Scientist: This site mixes greasy side chains with arginines and exposed backbone, so a binder must cover nonpolar surface without stranding polar groups. The target is a metalloendopeptidase-like membrane protein from Actinomycetes, possibly a single domain of it, and the design is an 83-residue minibinder.

Target sequence: MRFFALLLTVAIALGAPASADGERLEWPLRPRPAVMRMFDAPSPNWQPGHRGVDLAGTPGQRVYAAAPGTVVFAGELAGRPVVSVAHRGGLRTSYEPVVAAVRAGQRIDAGTMLGELQAGHAGCAAPACLHWGAMWGPASRADYVDPLGLLASTPIRLKPVR

Starting binder: DERLERLDEAFDLASDVALQRGDEDSQAPKNLDAFQNLSRKLLKGEFTDADRAVARALPDSVLDHFNGLPEKDEIVDIYRRLR

Predicted structure:
């Protein structure tokens, strides 16, 4: 009981914060979006797949930073608007198609508005879809991961309406 | 050195976006990798006649992946020099 009470105290302290630091992601759309296409990133990276998730939204919908970080890229890239953010520990997130309201080099917090969702995502059954990517490591050897697996562990009822 | 690093970052960003767009252009990641490798060879003075044959197989559309990057004009110049 004494050591378990100490574990409970640590667990309560650890289990209470939805505000765990930049290793946890928040939803980039509000309210919580439907997932239109799941993560499916087979190795090696040359194989067909989906290196992120597609989230349902509407054209002009505000897109928010999933974690604190620094904007790596914001602007048109290969014909579509992209925002990319570097977080603690070598994690990066990407948001497409998003017309940026931020600039490269800008420091941001979780929940900072990154820009507005644009229509035109291929294969999107919603009015617009956000492609939300997460990846570890340097740009030259990125390991893509499912961003849904990085979401904060706090139960939904503890968060504002999504 | 700084030039090569800057260009490698541009290629990495273009490749990253192409990979995330996945099935839209299934050849793009391979074409970008080949283009990056040939560009490195050219800039290091290691470019051969065999490399030129590979470079001539690259589609012109590989350049579209750099639209919006400040390095675009330099990438186009390298592409022309490879051929």
């Amino acid at each position: 009981m004494r050591f378990f009470a100490l574990l409970l105290t640590v667990a309560i302290a650890l289990g209470a914060p939805a505000s765990a630091d930049g290793e946890r992601l928040e939803w980039p759309l509000r309210p919580r979006p439907a997932v239109m296409r799941m993560f499916d990133a087979p190795s090696p990276n040359w194989q067909p797949g989906h290196r992120g998730v597609d989230l349902a939204g509407t054209p002009g919908q505000r897109v928010y930073a999933a974690a604190p970080g620094t904007v790596v890229f914001a602007g048109e890239l290969a014909g579509r608007p992209v925002v990319s953010v570097a977080h603690r520990g070598g994690l990066r997130t990407s948001y497409e198609p998003v017309v940026a309201a931020v600039r490269a080099g800008q420091r941001i917090d979780a929940g900072t508005m990154l820009g507005e969702l644009q229509a035109g995502h291929a294969g999107c059954a919603a009015p617009a879809c956000l492609h939300w990517g997460a990846m570890w490591g340097p740009a030259s050897r990125a390991d893509y991961v499912d961003p849904l697996g990085l979401l904060a562990s706090t139960p939904i009822r503890l968060k504002p309406v999504r | 050195d700084e030039r090569l690093e800057r260009l490698d970052e541009a290629f990495d960003l273009a490749s990253d976006v192409a990979l995330q767009r996945g099935d839209e252009d299934s050849q793009a990641p391979k074409n970008l990798d080949a283009f990056q490798n040939l560009s490195r060879k050219l800039l290091k003075g290691e470019f051969t006649d065999a490399d030129r044959a590979v470079a001539r197989a690259l589609p012109d559309s590989v350049l579209d992946h750099f639209n919006g990057l400040p390095e675009k004009d330099e990438i186009v110049d390298i592409y022309r020099r490879l051929r």

Colleague: Every structure and change in binding here is computed, and none is confirmed by measurement. Each trial is compared with the template, the best design so far.

Scientist: Does L69F, in a binder loop, make it stickier?

Colleague: No, it is predicted to be less sticky. Leu69 rests against target Phe73 and Leu77, whereas phenylalanine keeps only Leu77. Binder Pro29 also leaves target Trp46.

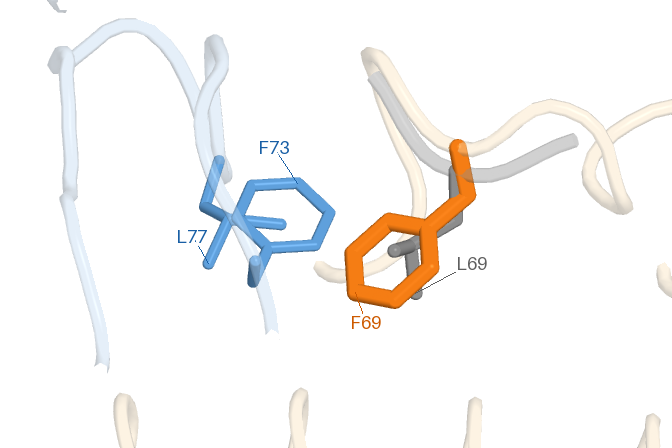
L69F beside target Phe73 and Leu77, with the old side chain gray, the new one orange and target residues blue. In every panel, a dashed line is a polar contact in that particular model; the text goes by what most predictions agree on, which may be fewer bonds.

Scientist: Is D12Y, in the first helix, a stronger binder than the template?

Colleague: No, it is modelled as equivalent. Asp12 touches target Ala139 and hydrogen-bonds to the Ser140 backbone. Tyrosine trades that bond for packing on target Arg92 and Met135, while binder Glu9 pairs with Arg92. The changes may cancel.

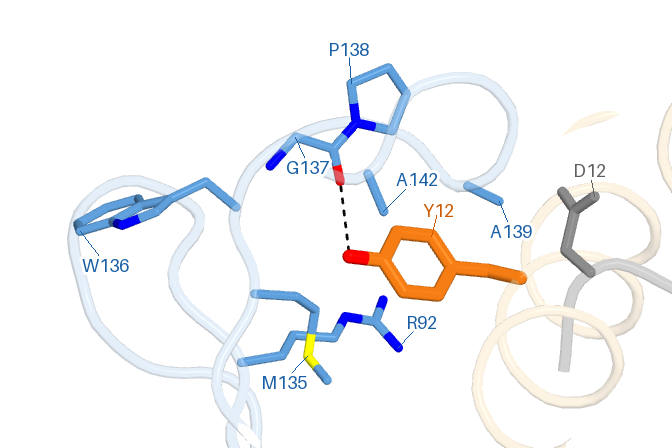
D12Y near target Arg92, Met135 and Ala139.

Scientist: Is R21Q, further along that helix, predicted to bind more strongly?

Colleague: No, it appears comparable. Arg21 forms a salt bridge with target Glu96 and bonds to the backbone of Leu77 and Ala78, but lies near the positive Arg80. Glutamine only leans on Arg80, and the binder shifts. Reduced repulsion may offset the lost bonds.

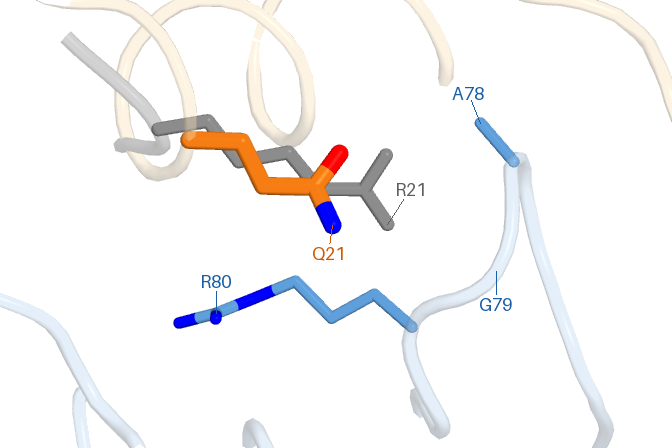
R21Q near target Ala78 and Arg80, with the old binder laid onto the new pose.

Scientist: How would you characterise L69Y?

Colleague: Unfavourable: predicted binding suffers. Like phenylalanine, tyrosine keeps target Leu77 but loses Phe73, and binder Gln20 lets go of target His131. Both results suggest that branched leucine fits this spot better than a flat ring.

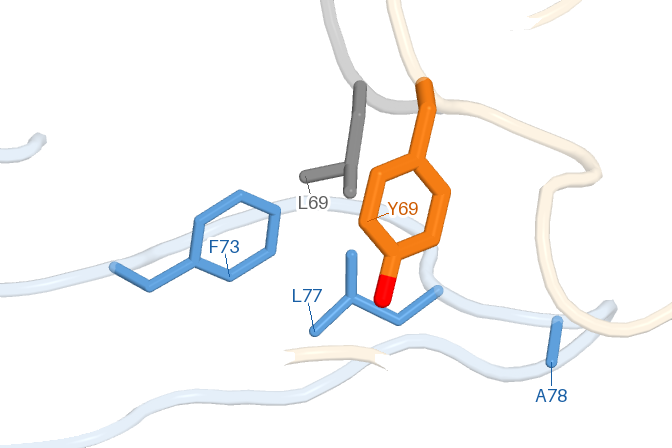
L69Y beside target Phe73, Leu77 and Ala78.

Scientist: Do L13I and V17I together, both in the first helix, make the binder stickier?

Colleague: Yes, stickier in the prediction, and this becomes the template. Position 13 keeps target Phe73 and exchanges Leu77 for Val72. Position 17, one carbon larger, keeps Leu77 and reaches Val82. Binder Asp12 also gains a salt bridge with target Arg92. The nonpolar fit is probably closer, though neither substitution can be credited alone.

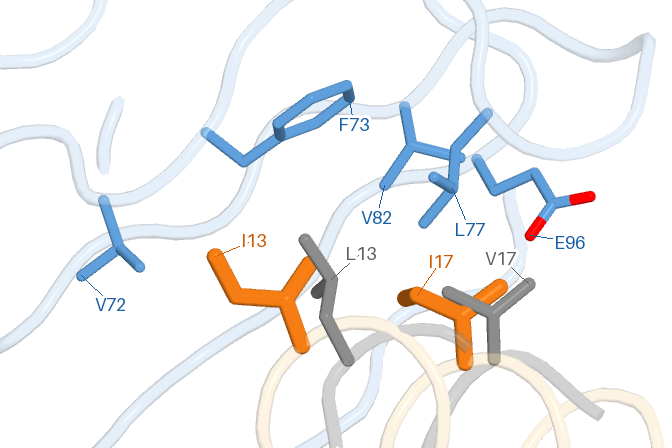
L13I and V17I against target Val72, Phe73, Leu77 and Val82.

Scientist: Is I17R a stronger binder than this template?

Colleague: No, it is predicted to be far weaker, with no reliable docking. Ile17 sits on target Leu77 and Val82, nonpolar neighbours that would presumably accommodate a long, charged side chain poorly.

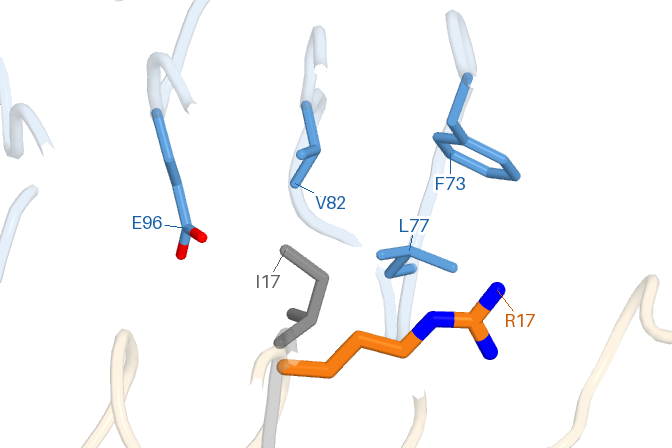
I17R near target Phe73, Leu77, Val82 and Glu96.

Scientist: Is E24I, also in the first helix, predicted to bind more strongly?

Colleague: No, it appears to bind far more weakly, and its placement is uncertain. Glu24 forms a salt bridge with target Arg80, which isoleucine cannot do. That loss may contribute.

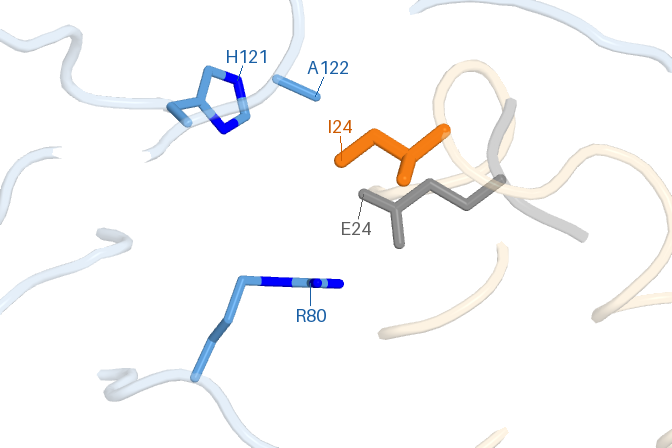
E24I near target Arg80, His121 and Ala122.

Scientist: What is the effect of D12I?

Colleague: Strongly unfavourable for predicted binding. Asp12 now pairs with target Arg92 and bonds to the Ala139 backbone, while isoleucine merely touches Ala139 and Ser140. Tyrosine was tolerated, but before that salt bridge existed, and with binder Glu9 engaging Arg92. No such compensation appears here.

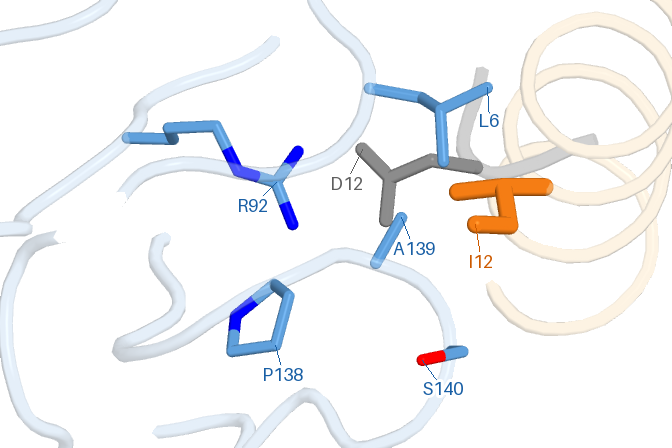
D12I near target Arg92, Pro138, Ala139 and Ser140.

Scientist: Does G22I, in the first helix, make the binder stickier?

Colleague: Yes, it is expected to be stickier, and it is carried forward. Glycine has no steady contact, whereas isoleucine meets target Trp46 and Arg51. Binder Leu19 and Asp33 also settle against Trp46. Covering that ring plausibly outweighs two hydrogen bonds lost nearby.

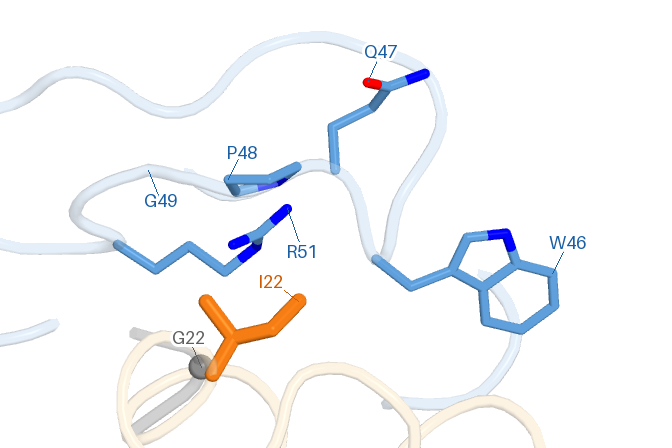
G22I beside target Trp46 and Arg51.

Scientist: Is R21T a stronger binder than the template?

Colleague: No, it is computed to be far weaker, and no dependable complex emerges. Threonine is probably too short to replace arginine's links to target Glu96 and the Leu77 and Ala78 backbone. Glutamine's tolerance on the earlier template suggests length may matter more than charge.

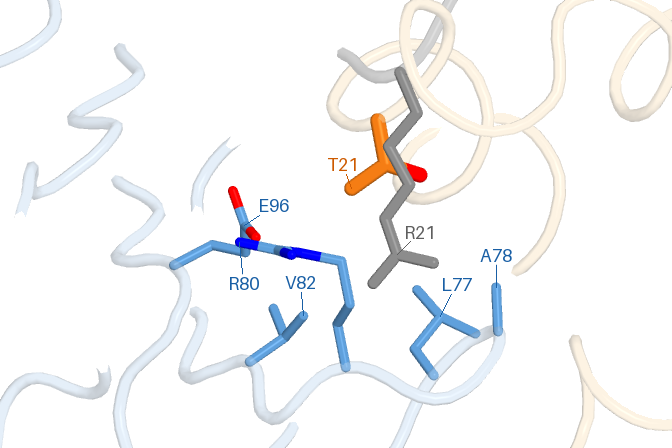
R21T near target Leu77, Ala78, Arg80 and Glu96.

Scientist: Is F66L, in the fourth helix, predicted to bind more strongly?

Colleague: Yes, it appears to, and it joins the template. Phe66 has no lasting contact, and leucine only grazes target Leu77, so the benefit is probably indirect. Binder Asp64 replaces Asn67 in a backbone-to-backbone bond with target Ala78, while binder Arg21 and Asp23 gain bonds to the backbone of target Arg80 and Gly49, respectively.

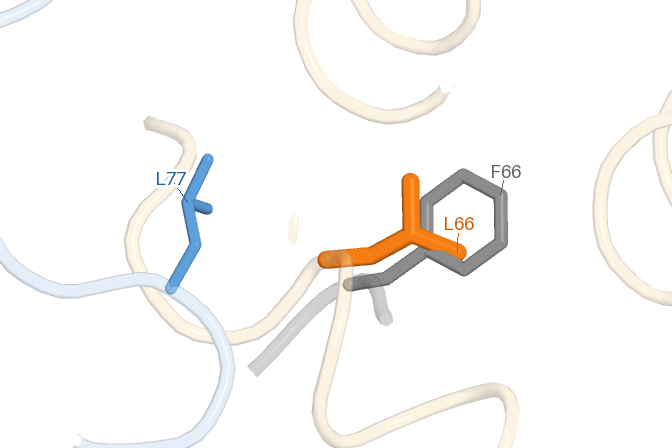
F66L beside target Leu77.

Scientist: How would you characterise D33N, in the second helix?

Colleague: Neutral: predicted binding is essentially unaltered, so aspartate stays. Both side chains lie against target Trp46, suggesting that this contact does not need the charge.

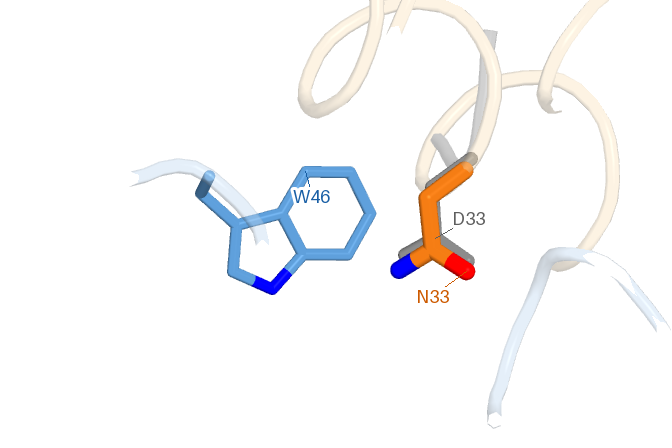
D33N beside target Trp46.

Scientist: Does H65D, in the fourth helix, make the binder stickier?

Colleague: No, it is modelled as much less sticky. Both residues just brush target Leu77 and Ala78, so local contacts do not explain it. Further away, binder Glu24 loses its salt bridge to target Arg80, and binder Ile22 leaves target Trp46.

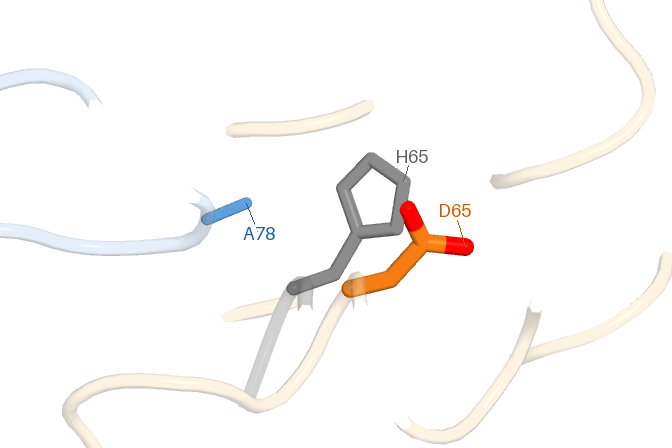
H65D beside target Ala78.

Scientist: Is E24W a stronger binder than the template?

Colleague: No, weaker in the prediction. Tryptophan lies against target Arg80 and His121 but gives up the salt bridge, and binder Asp12 loses its own to target Arg92. The ring's packing may recover something that isoleucine cannot, though glutamate is favoured over both.

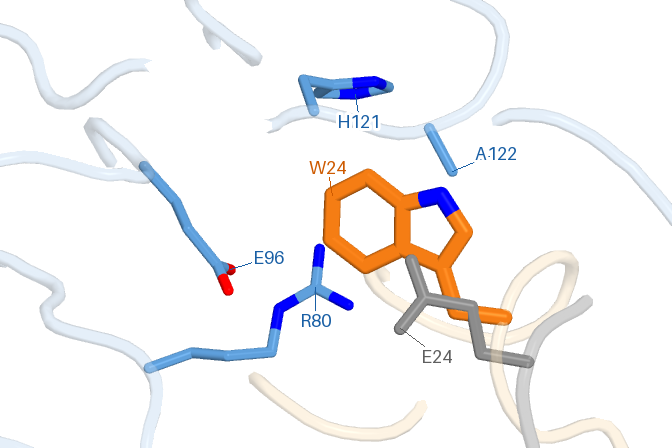
E24W near target Arg80 and His121.

Scientist: Is I22Y predicted to bind more strongly?

Colleague: No, it appears comparable, and isoleucine stays. Tyrosine keeps the contact with target Trp46, bonds to its backbone and reaches Gln47, Pro48 and Arg51. Covering Trp46 may already supply most of the benefit.

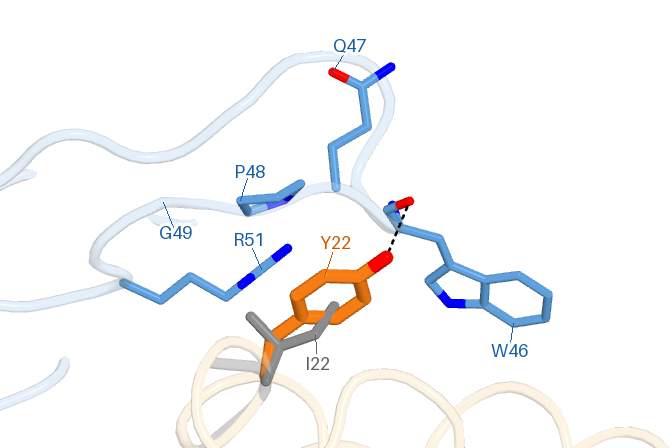
I22Y beside target Trp46, Gln47, Pro48 and Arg51.

Scientist: What is the effect of G68I, in the loop after the fourth helix?

Colleague: Strongly unfavourable: predicted binding suffers greatly. Gly68 makes a backbone-to-backbone bond with target Glu76. Isoleucine loses it despite touching target Phe73, Gly75, Glu76 and Leu77, and binder Asp12 parts from target Arg92. A side chain may obstruct the close approach that glycine allows.

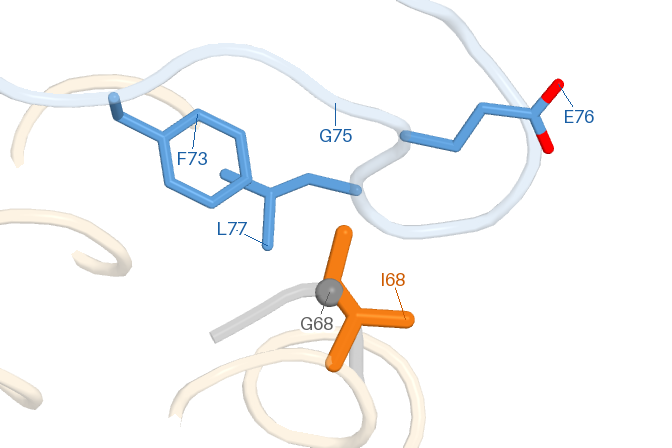
G68I against target Phe73, Gly75, Glu76 and Leu77.

Scientist: Do D12M and Q20T together, in the first helix, make the binder stickier?

Colleague: No, they are predicted to make it far less sticky. Methionine touches target Arg92 and Ala139 without aspartate's salt bridge or backbone bond. Gln20 hydrogen-bonds to target Ser94 and His131, whereas the shorter threonine bonds to Glu96 instead. Either substitution, or both, could be responsible.

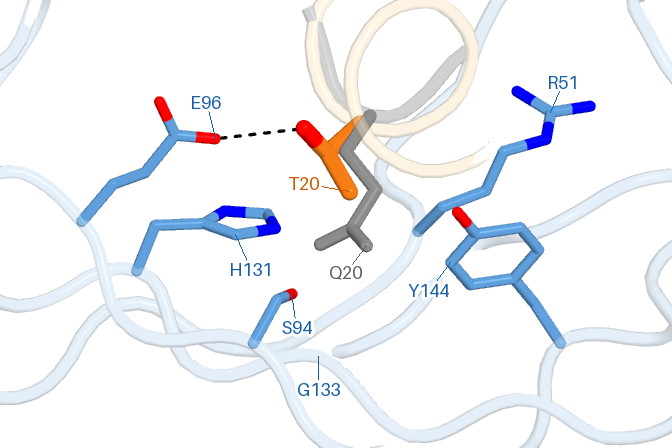
Q20T among target Ser94, Glu96, His131 and Tyr144.

Scientist: Which design comes out best overall?

Colleague: The one carrying L13I, V17I, G22I and F66L. It is predicted to bind far better than the start, with a confidently modelled interface.

Final binder: DERLERLDEAFDIASDIALQRIDEDSQAPKNLDAFQNLSRKLLKGEFTDADRAVARALPDSVLDHLNGLPEKDEIVDIYRRLR

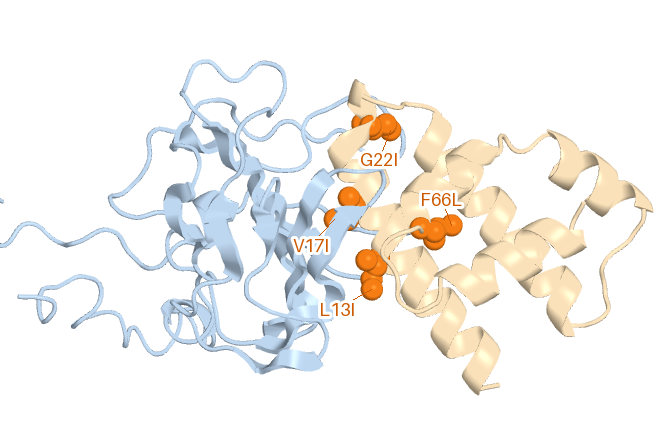
The final complex, with the target pale blue, the binder pale orange and side chains that differ from the start as orange spheres.

Scientist: What does this target want from a binder?

Colleague: The predictions favour a first helix that matches each patch's chemistry. Isoleucines at binder positions 13 and 17, supported by Leu69, cover target Phe73, Leu77 and Val82. Isoleucine or tyrosine at binder position 22 covers target Trp46.

Around these, binder Asp12 and Asp16 pair with target Arg92, binder Asp23 with target Arg37, and binder Glu24 with target Arg80, although positions 16 and 23 are never varied. Binder Gln20 reaches target Ser94 and His131, and position 21 seems to need a long polar side chain. Near the target's Glu76 to Ala78 backbone, the models prefer binder His65, Leu66 and Gly68.

They disfavour arginine at binder position 17, threonine at 21, aspartate at 65, bulk at 68 and the aromatic rings tried at 69. They also warn against trading an established salt bridge for nonpolar contact, since touching more of the target does not by itself improve predicted binding.